User: The target is coiled-coil-helix-coiled-coil-helix domain-containing protein 7 from Opiinae, possibly just one domain of it.

Target sequence: MAKNKSEIETVRQEAILKNPCFEESEGTRKCLEKNVYDRKPCFLYFENFKRCKQFWNIVKWTRRSEGIEPELPPPDERKKIKAEFMQKLHGQ

Starting nanobody, numbered sequentially along the chain: QVQLQESGGGSVQAGGSLRLSCVASGSVSGIYRTDWYRQAPGKQRELVAGIYSGGSTTYGDFVKGRFTISRDNAKNTVYLQMDSLKPEDTAVYYCAAGVVSPDFTLSRYWGHGTQVTVSS

The predicted pose of the binder on its target:
Amino acid sequence: MAKNKSEIETVRQEAILKNPCFEESEGTRKCLEKNVYDRKPCFLYFENFKRCKQFWNIVKWTRRSEGIEPELPPPDERKKIKAEFMQKLHGQ
Amino acid sequence: QVQLQESGGGSVQAGGSLRLSCVASGSVSGIYRTDWYRQAPGKQRELVAGIYSGGSTTYGDFVKGRFTISRDNAKNTVYLQMDSLKPEDTAVYYCAAGVVSPDFTLSRYWGHGTQVTVSS
């Protein structure tokens, strides 16, 4: 089903809302497309996406265990919360 | 696979102190946070304290500065120093570890618990 540009941007913003690793997943997809779905040249994109998923799963699970809602921070809070959790996990 | 063993529980009079220990073994490198929980008869399990792999700590509101969580990384041990104990602190205290595996699976492991009894 074809969508106009306004509808495509709405779907993109909804994806970003639900997926804190949206840009990392898009980077991987674009790399695969550029390389005719050869995964080898895209290794660093896959690793970056994996690390992003790990980090935000730790954040969500921790927030759930402390009774904090929403479990996934909204996009405008993610930069701040990422910095806070990096300090908690790594002492920085 | 992470195994947790608590120790240090016992009976003490009100106003006394106890130090609980939680020794972790197995695949300990994936532990991102270790917690103490407690559960009294007829009550829900509640968070007492937690310590992140980076060293930051958190405490349940009822602690009010009476308990201190700390860690000795060389021994893979997390401690709960409990001072100014009250009868309402009587509970089974559980160690719990949040673990992330290399495949990004999140797991929580629990110890068997250690009894703390505070008599008035």

Model: All structures and binding changes here come from a model's predictions, not from measurements.

User: What does S107→D in the nanobody's CDR3 do?

Model: Predicted binding is about the same. The model cannot place the starting design on the target with confidence, and the new aspartate only grazes the target's W61. The starting design remains the reference, the best so far.

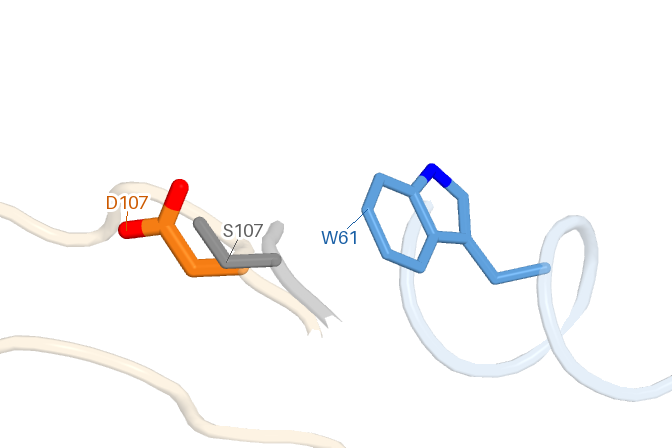
S107→D near target W61, with the old side chain in gray, the new one in orange and target residues in blue. These views use one predicted model apiece and draw its polar contacts as dashes; some don't hold up in repeat predictions, and the text doesn't count them.

User: How about Y52→R in CDR2 with L106→F in CDR3?

Model: The pair is predicted to bind more weakly than the reference and is dropped. One site trades a ring for a positive charge and the other gains a ring, but with no reliable pose, contacts cannot explain the loss.

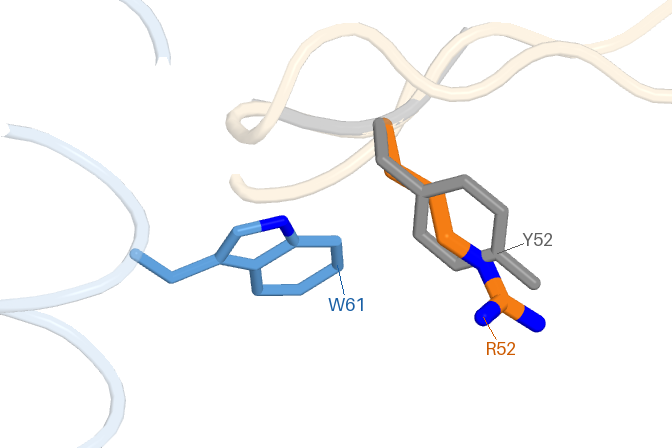
Y52→R near target W61, with the old binder laid onto the new pose.

User: What if CDR3 takes F104→Q and L106→R?

Model: Predicted affinity falls, so neither is kept. Both substitutions replace hydrophobic side chains with polar ones, which may remove surface useful for packing, though the pose is too uncertain to tell.

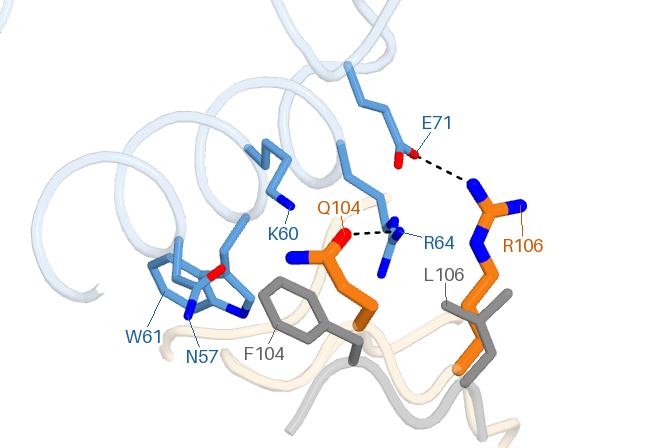
F104→Q and L106→R with target N57, K60, W61, R64 and E71, the old binder laid onto the new pose.

User: And Y52→D with S53→Y, both in CDR2?

Model: This variant is less likely to bind, by the model. It shifts the tyrosine along by one position and leaves an acid in its place, without producing a trustworthy binding mode. The reference stands.

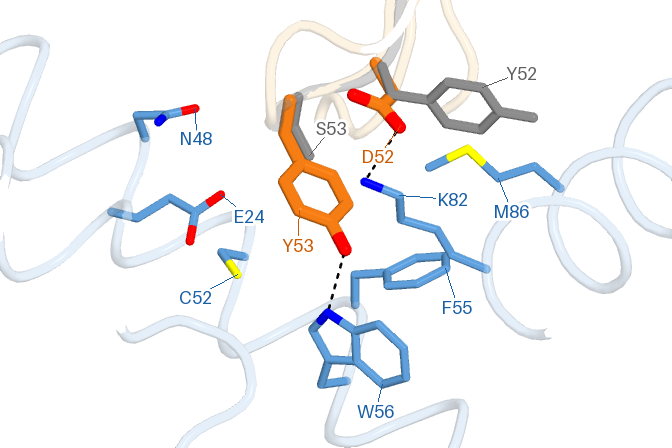
Y52→D and S53→Y with target residues including F55, W56 and M86, the old binder laid onto the new pose.

User: The next round pairs Y52→T with G98→W in CDR3. What happens?

Model: It is a predicted loss, and both are discarded. CDR2 gives up a ring while CDR3 swaps a flexible glycine for a bulky one. The docking stays unresolved, so the cause is unclear.

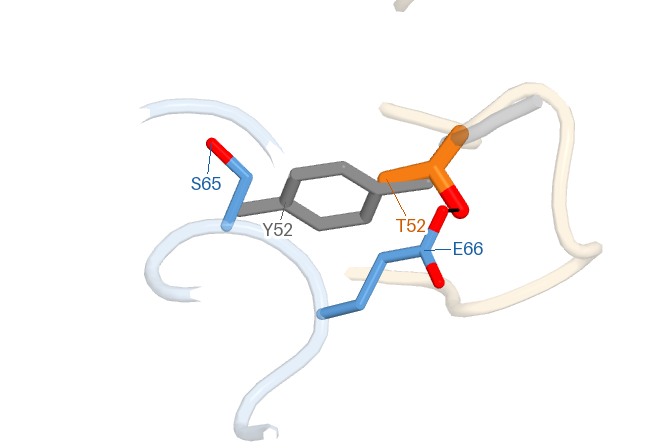
Y52→T near target S65 and E66, with the old binder laid onto the new pose.

User: What about R33→P alone, in CDR1?

Model: The predicted effect is negative, so R33 stays. Proline removes a positive charge and constrains the backbone. Either could matter, but there are no dependable contacts to consult.

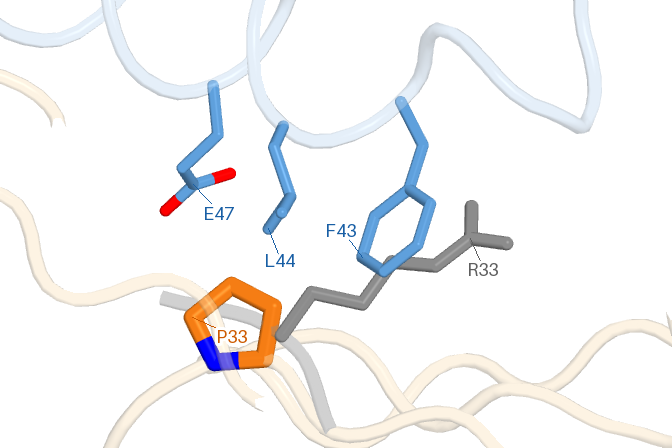
R33→P near target F43, L44 and E47, with the old binder laid onto the new pose.

User: Suppose R33→Y comes with L106→G?

Model: That design is predicted to bind more weakly and is set aside. The arginine's charge and the leucine's hydrophobic side chain disappear together, and the model again finds no convincing placement to show which counts.

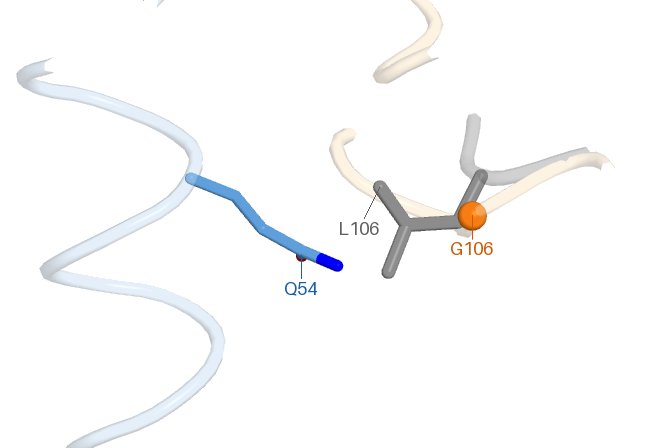
L106→G near target Q54, with the old binder laid onto the new pose.

User: How do Y52→H and S107→N fare?

Model: Predicted affinity falls, leaving the starting design as the reference. Histidine offers a smaller, more polar ring, and asparagine a slightly larger polar group. The pose remains too doubtful for a structural explanation.

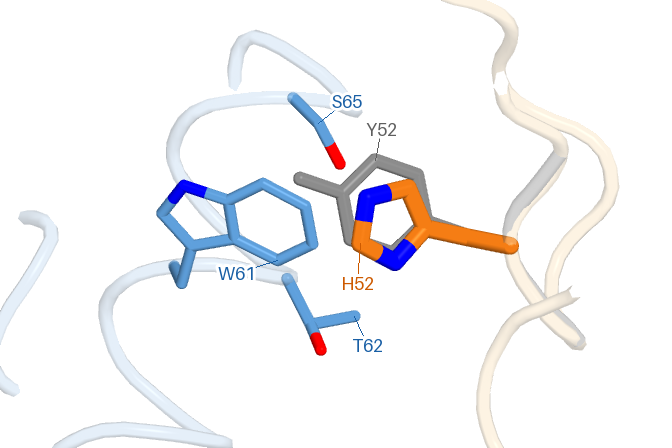
Y52→H near target W61, T62 and S65, with the old binder laid onto the new pose.

User: What comes of Y52→W with G55→Y in CDR2?

Model: This variant is predicted to bind more tightly and becomes the reference. The model now settles on a pose, with W52 resting against the target's helical residues T62, F85, K88 and L89, while Y55 only brushes K88. Tryptophan's broad ring suits a largely hydrophobic patch, so it plausibly does more of the work, although this round does not separate the two.

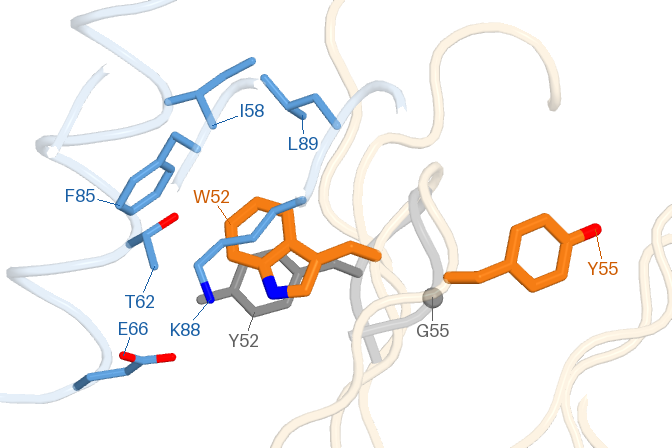
Y52→W and G55→Y with target I58, T62, E66, F85, K88 and L89.

User: From there, what do R33→N and S107→Y do?

Model: Predicted affinity falls sharply, and both are rejected. In the reference, R33 forms a salt bridge with the target's E66, and S107 lies just within reach of W61. The variant has no reliable pose. Neutral asparagine cannot replace that charge pairing, but the much larger tyrosine could also be disruptive.

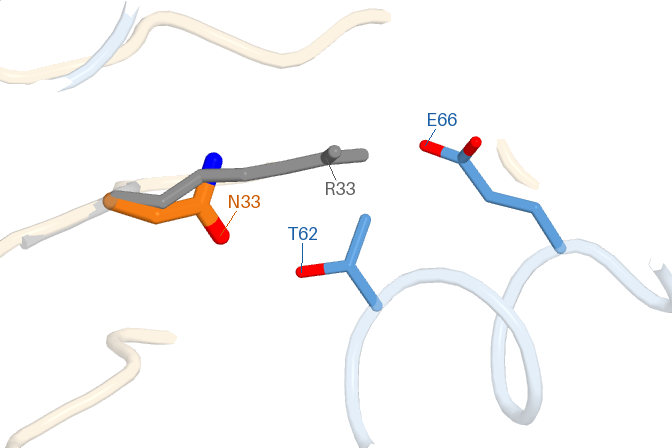
R33→N near target T62 and E66, with the variant laid onto the earlier design's pose.

User: And S53→N together with S56→L in CDR2?

Model: The result is a large predicted loss, so both serines stay. S53 hydrogen-bonds to the backbone of the target's L89, and S56 sits against K88. With the substitutions, the pose becomes uncertain. Larger side chains may not fit so near the target's main chain, though either could be responsible.

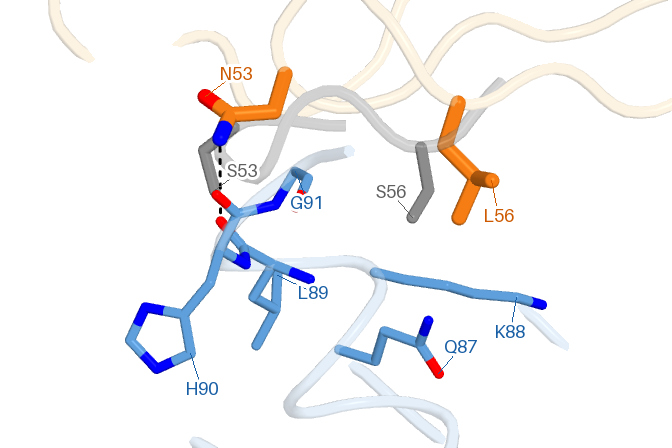
S53→N and S56→L with target Q87, K88, L89, H90 and G91.

User: What does W52→Q do by itself?

Model: It makes the nanobody far less likely to bind, by the model. The packing against the target's T62, F85, K88 and L89 gives way to an undetermined pose. This single substitution shows that the reference depends on W52, probably because a smaller, polar glutamine cannot cover the same hydrophobic surface. W52 is retained.

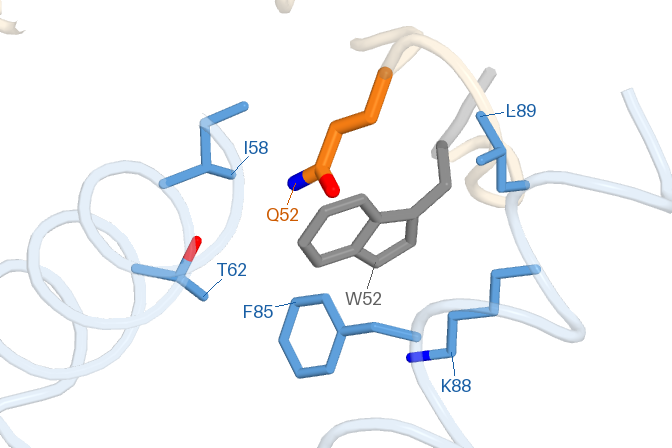
W52→Q with target I58, T62, F85, K88 and L89.

User: What about W52→Y combined with T58→R in CDR2?

Model: The predicted effect is strongly negative, and the reference holds. W52's packing and T58's glancing contact with the target's E66 are replaced by no clear binding mode. Tyrosine may be too small for the patch, consistent with the unplaced starting design, but the long arginine could contribute despite its complementary charge.

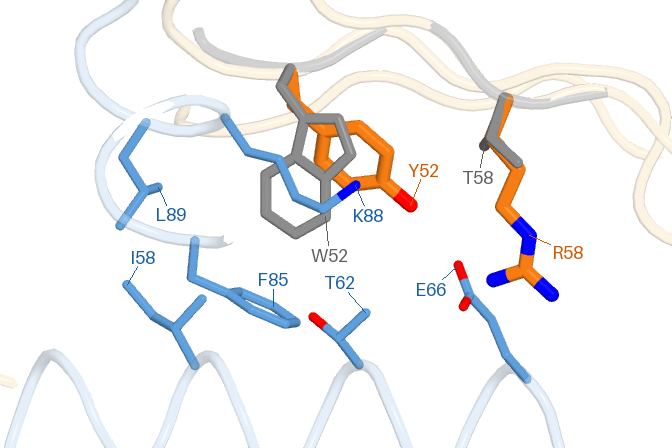
W52→Y and T58→R with target T62, E66, F85 and L89 among others, the variant laid onto the earlier design's pose.

User: How does G54→S in CDR2 turn out?

Model: Predicted affinity rises, making this the new reference. G54 makes backbone-to-backbone hydrogen bonds with the target's K88 and L89. Serine gives up the one to L89 and keeps the one to K88, while its side chain also hydrogen-bonds to K88's backbone and nestles against that residue. Elsewhere, the nanobody's W52 picks up contact with the target's I58 as V100 in CDR3 loses it. A small hydroxyl group seems well suited to the exposed backbone near the end of this helix.

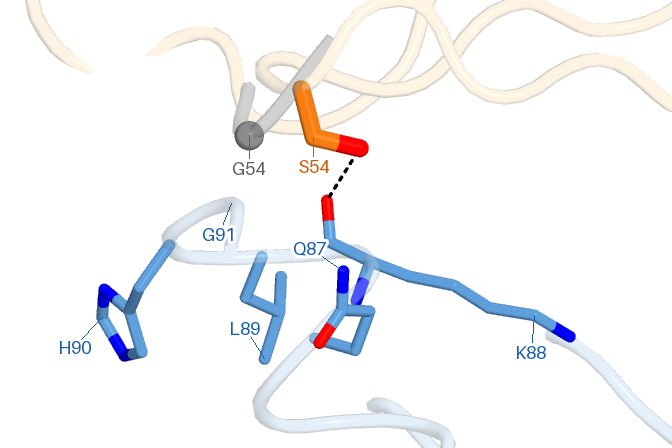
G54→S with target Q87, K88, L89, H90 and G91.

User: What happens with R33→S and L106→M?

Model: The pair is predicted to bind much more weakly and is not carried forward. The reference has R33 paired with the target's E66 and L106 lying against N57, I58 and W61, whereas the variant cannot be placed reliably. Methionine is still hydrophobic, so the missing salt bridge is a tempting explanation, but losing leucine's branched shape may matter too.

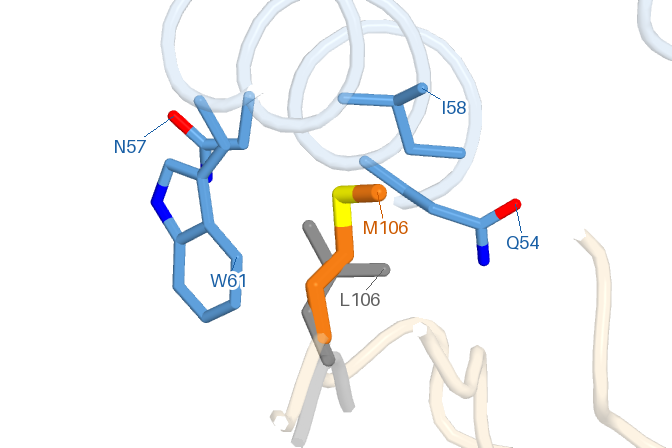
L106→M with target Q54, N57, I58 and W61, the variant laid onto the earlier design's pose.

User: And Y32→V in CDR1 with T58→S?

Model: This gives a steep predicted loss, so the reference is unchanged. Y32 leans on the target's I58 and L89, and the nanobody's T58 only skims E66. After the substitutions, the model has no firm pose. Valine may be too short to span those hydrophobic residues, though the effect of serine is not separated out.

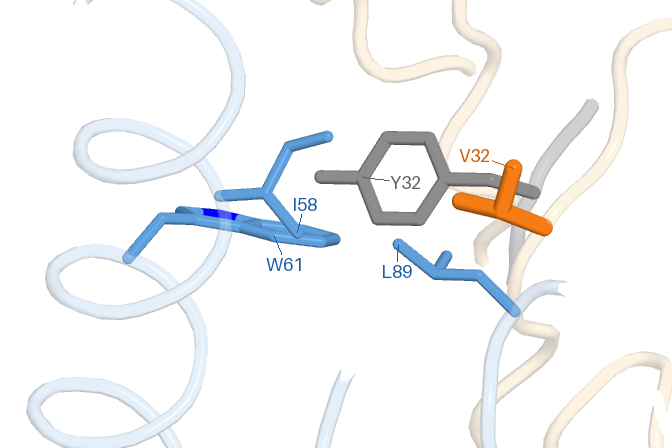
Y32→V with target I58, W61 and L89.

User: What do T58→H and F104→H do together?

Model: They bring a predicted gain, and both join the reference. H58 presses against the target's E66, which threonine hardly reached. H104 keeps phenylalanine's contacts with K50, R51 and Q54 and adds a hydrogen bond to E47. The nanobody's framework L47 also comes up against E66, and its S54 against G91. Histidine can both pack and hydrogen-bond, which plausibly suits these charged surroundings, but neither substitution can be credited alone.

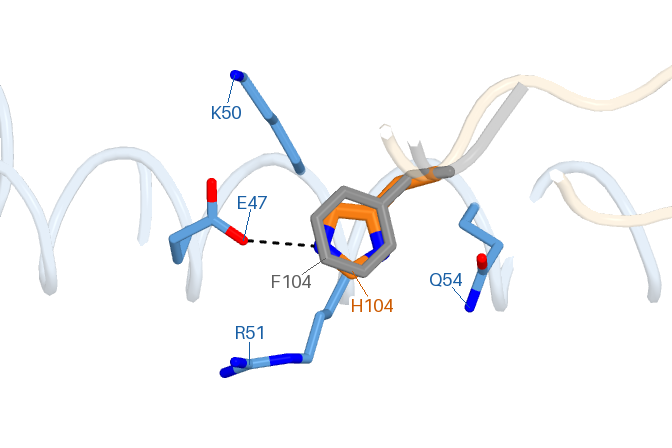
F104→H with target E47, K50, R51 and Q54.

User: Which design comes out best overall?

Model: The one carrying Y52→W, G54→S, G55→Y, T58→H and F104→H. It is predicted to bind far more tightly than the start, with moderate confidence in the modelled interface.

Its sequence is: QVQLQESGGGSVQAGGSLRLSCVASGSVSGIYRTDWYRQAPGKQRELVAGIWSSYSTHYGDFVKGRFTISRDNAKNTVYLQMDSLKPEDTAVYYCAAGVVSPDHTLSRYWGHGTQVTVSS

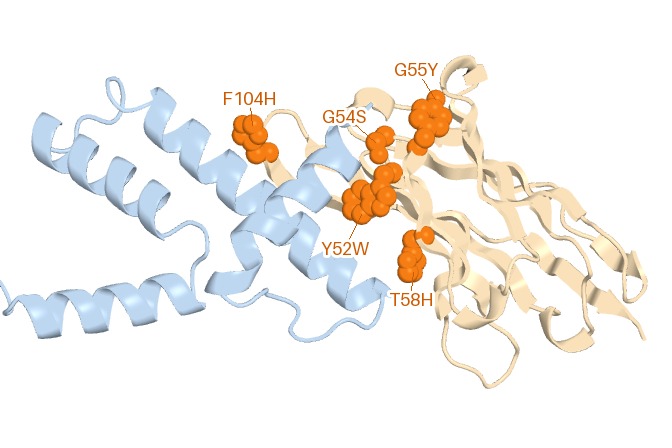
The whole final complex, with the target in pale blue, the binder in pale orange and side chains that differ from the start as orange spheres.

User: So what does this target want from a binder?

Model: The predictions favor broad hydrophobic cover of a mostly helical site. The clearest case is tryptophan at nanobody position 52, against the target's I58, T62, F85, K88 and L89. Beside it, the nanobody's Y32 covers I58 and L89, and its L106 meets N57, I58 and W61.

Around that core, they favor matched polar groups. Small serines at nanobody positions 53 and 54 hydrogen-bond to the target's backbone at L89 and K88. A positive R33 pairs with the target's E66, with H58 and the framework leucine alongside. A polar ring at 104 reaches the target's E47, next to where V100 meets Q54.

The predictions argue against a smaller, polar residue at 52 and against replacing R33. They also caution against shrinking Y32, enlarging S53 and S56, or replacing L106, although those warnings rest only on paired substitutions.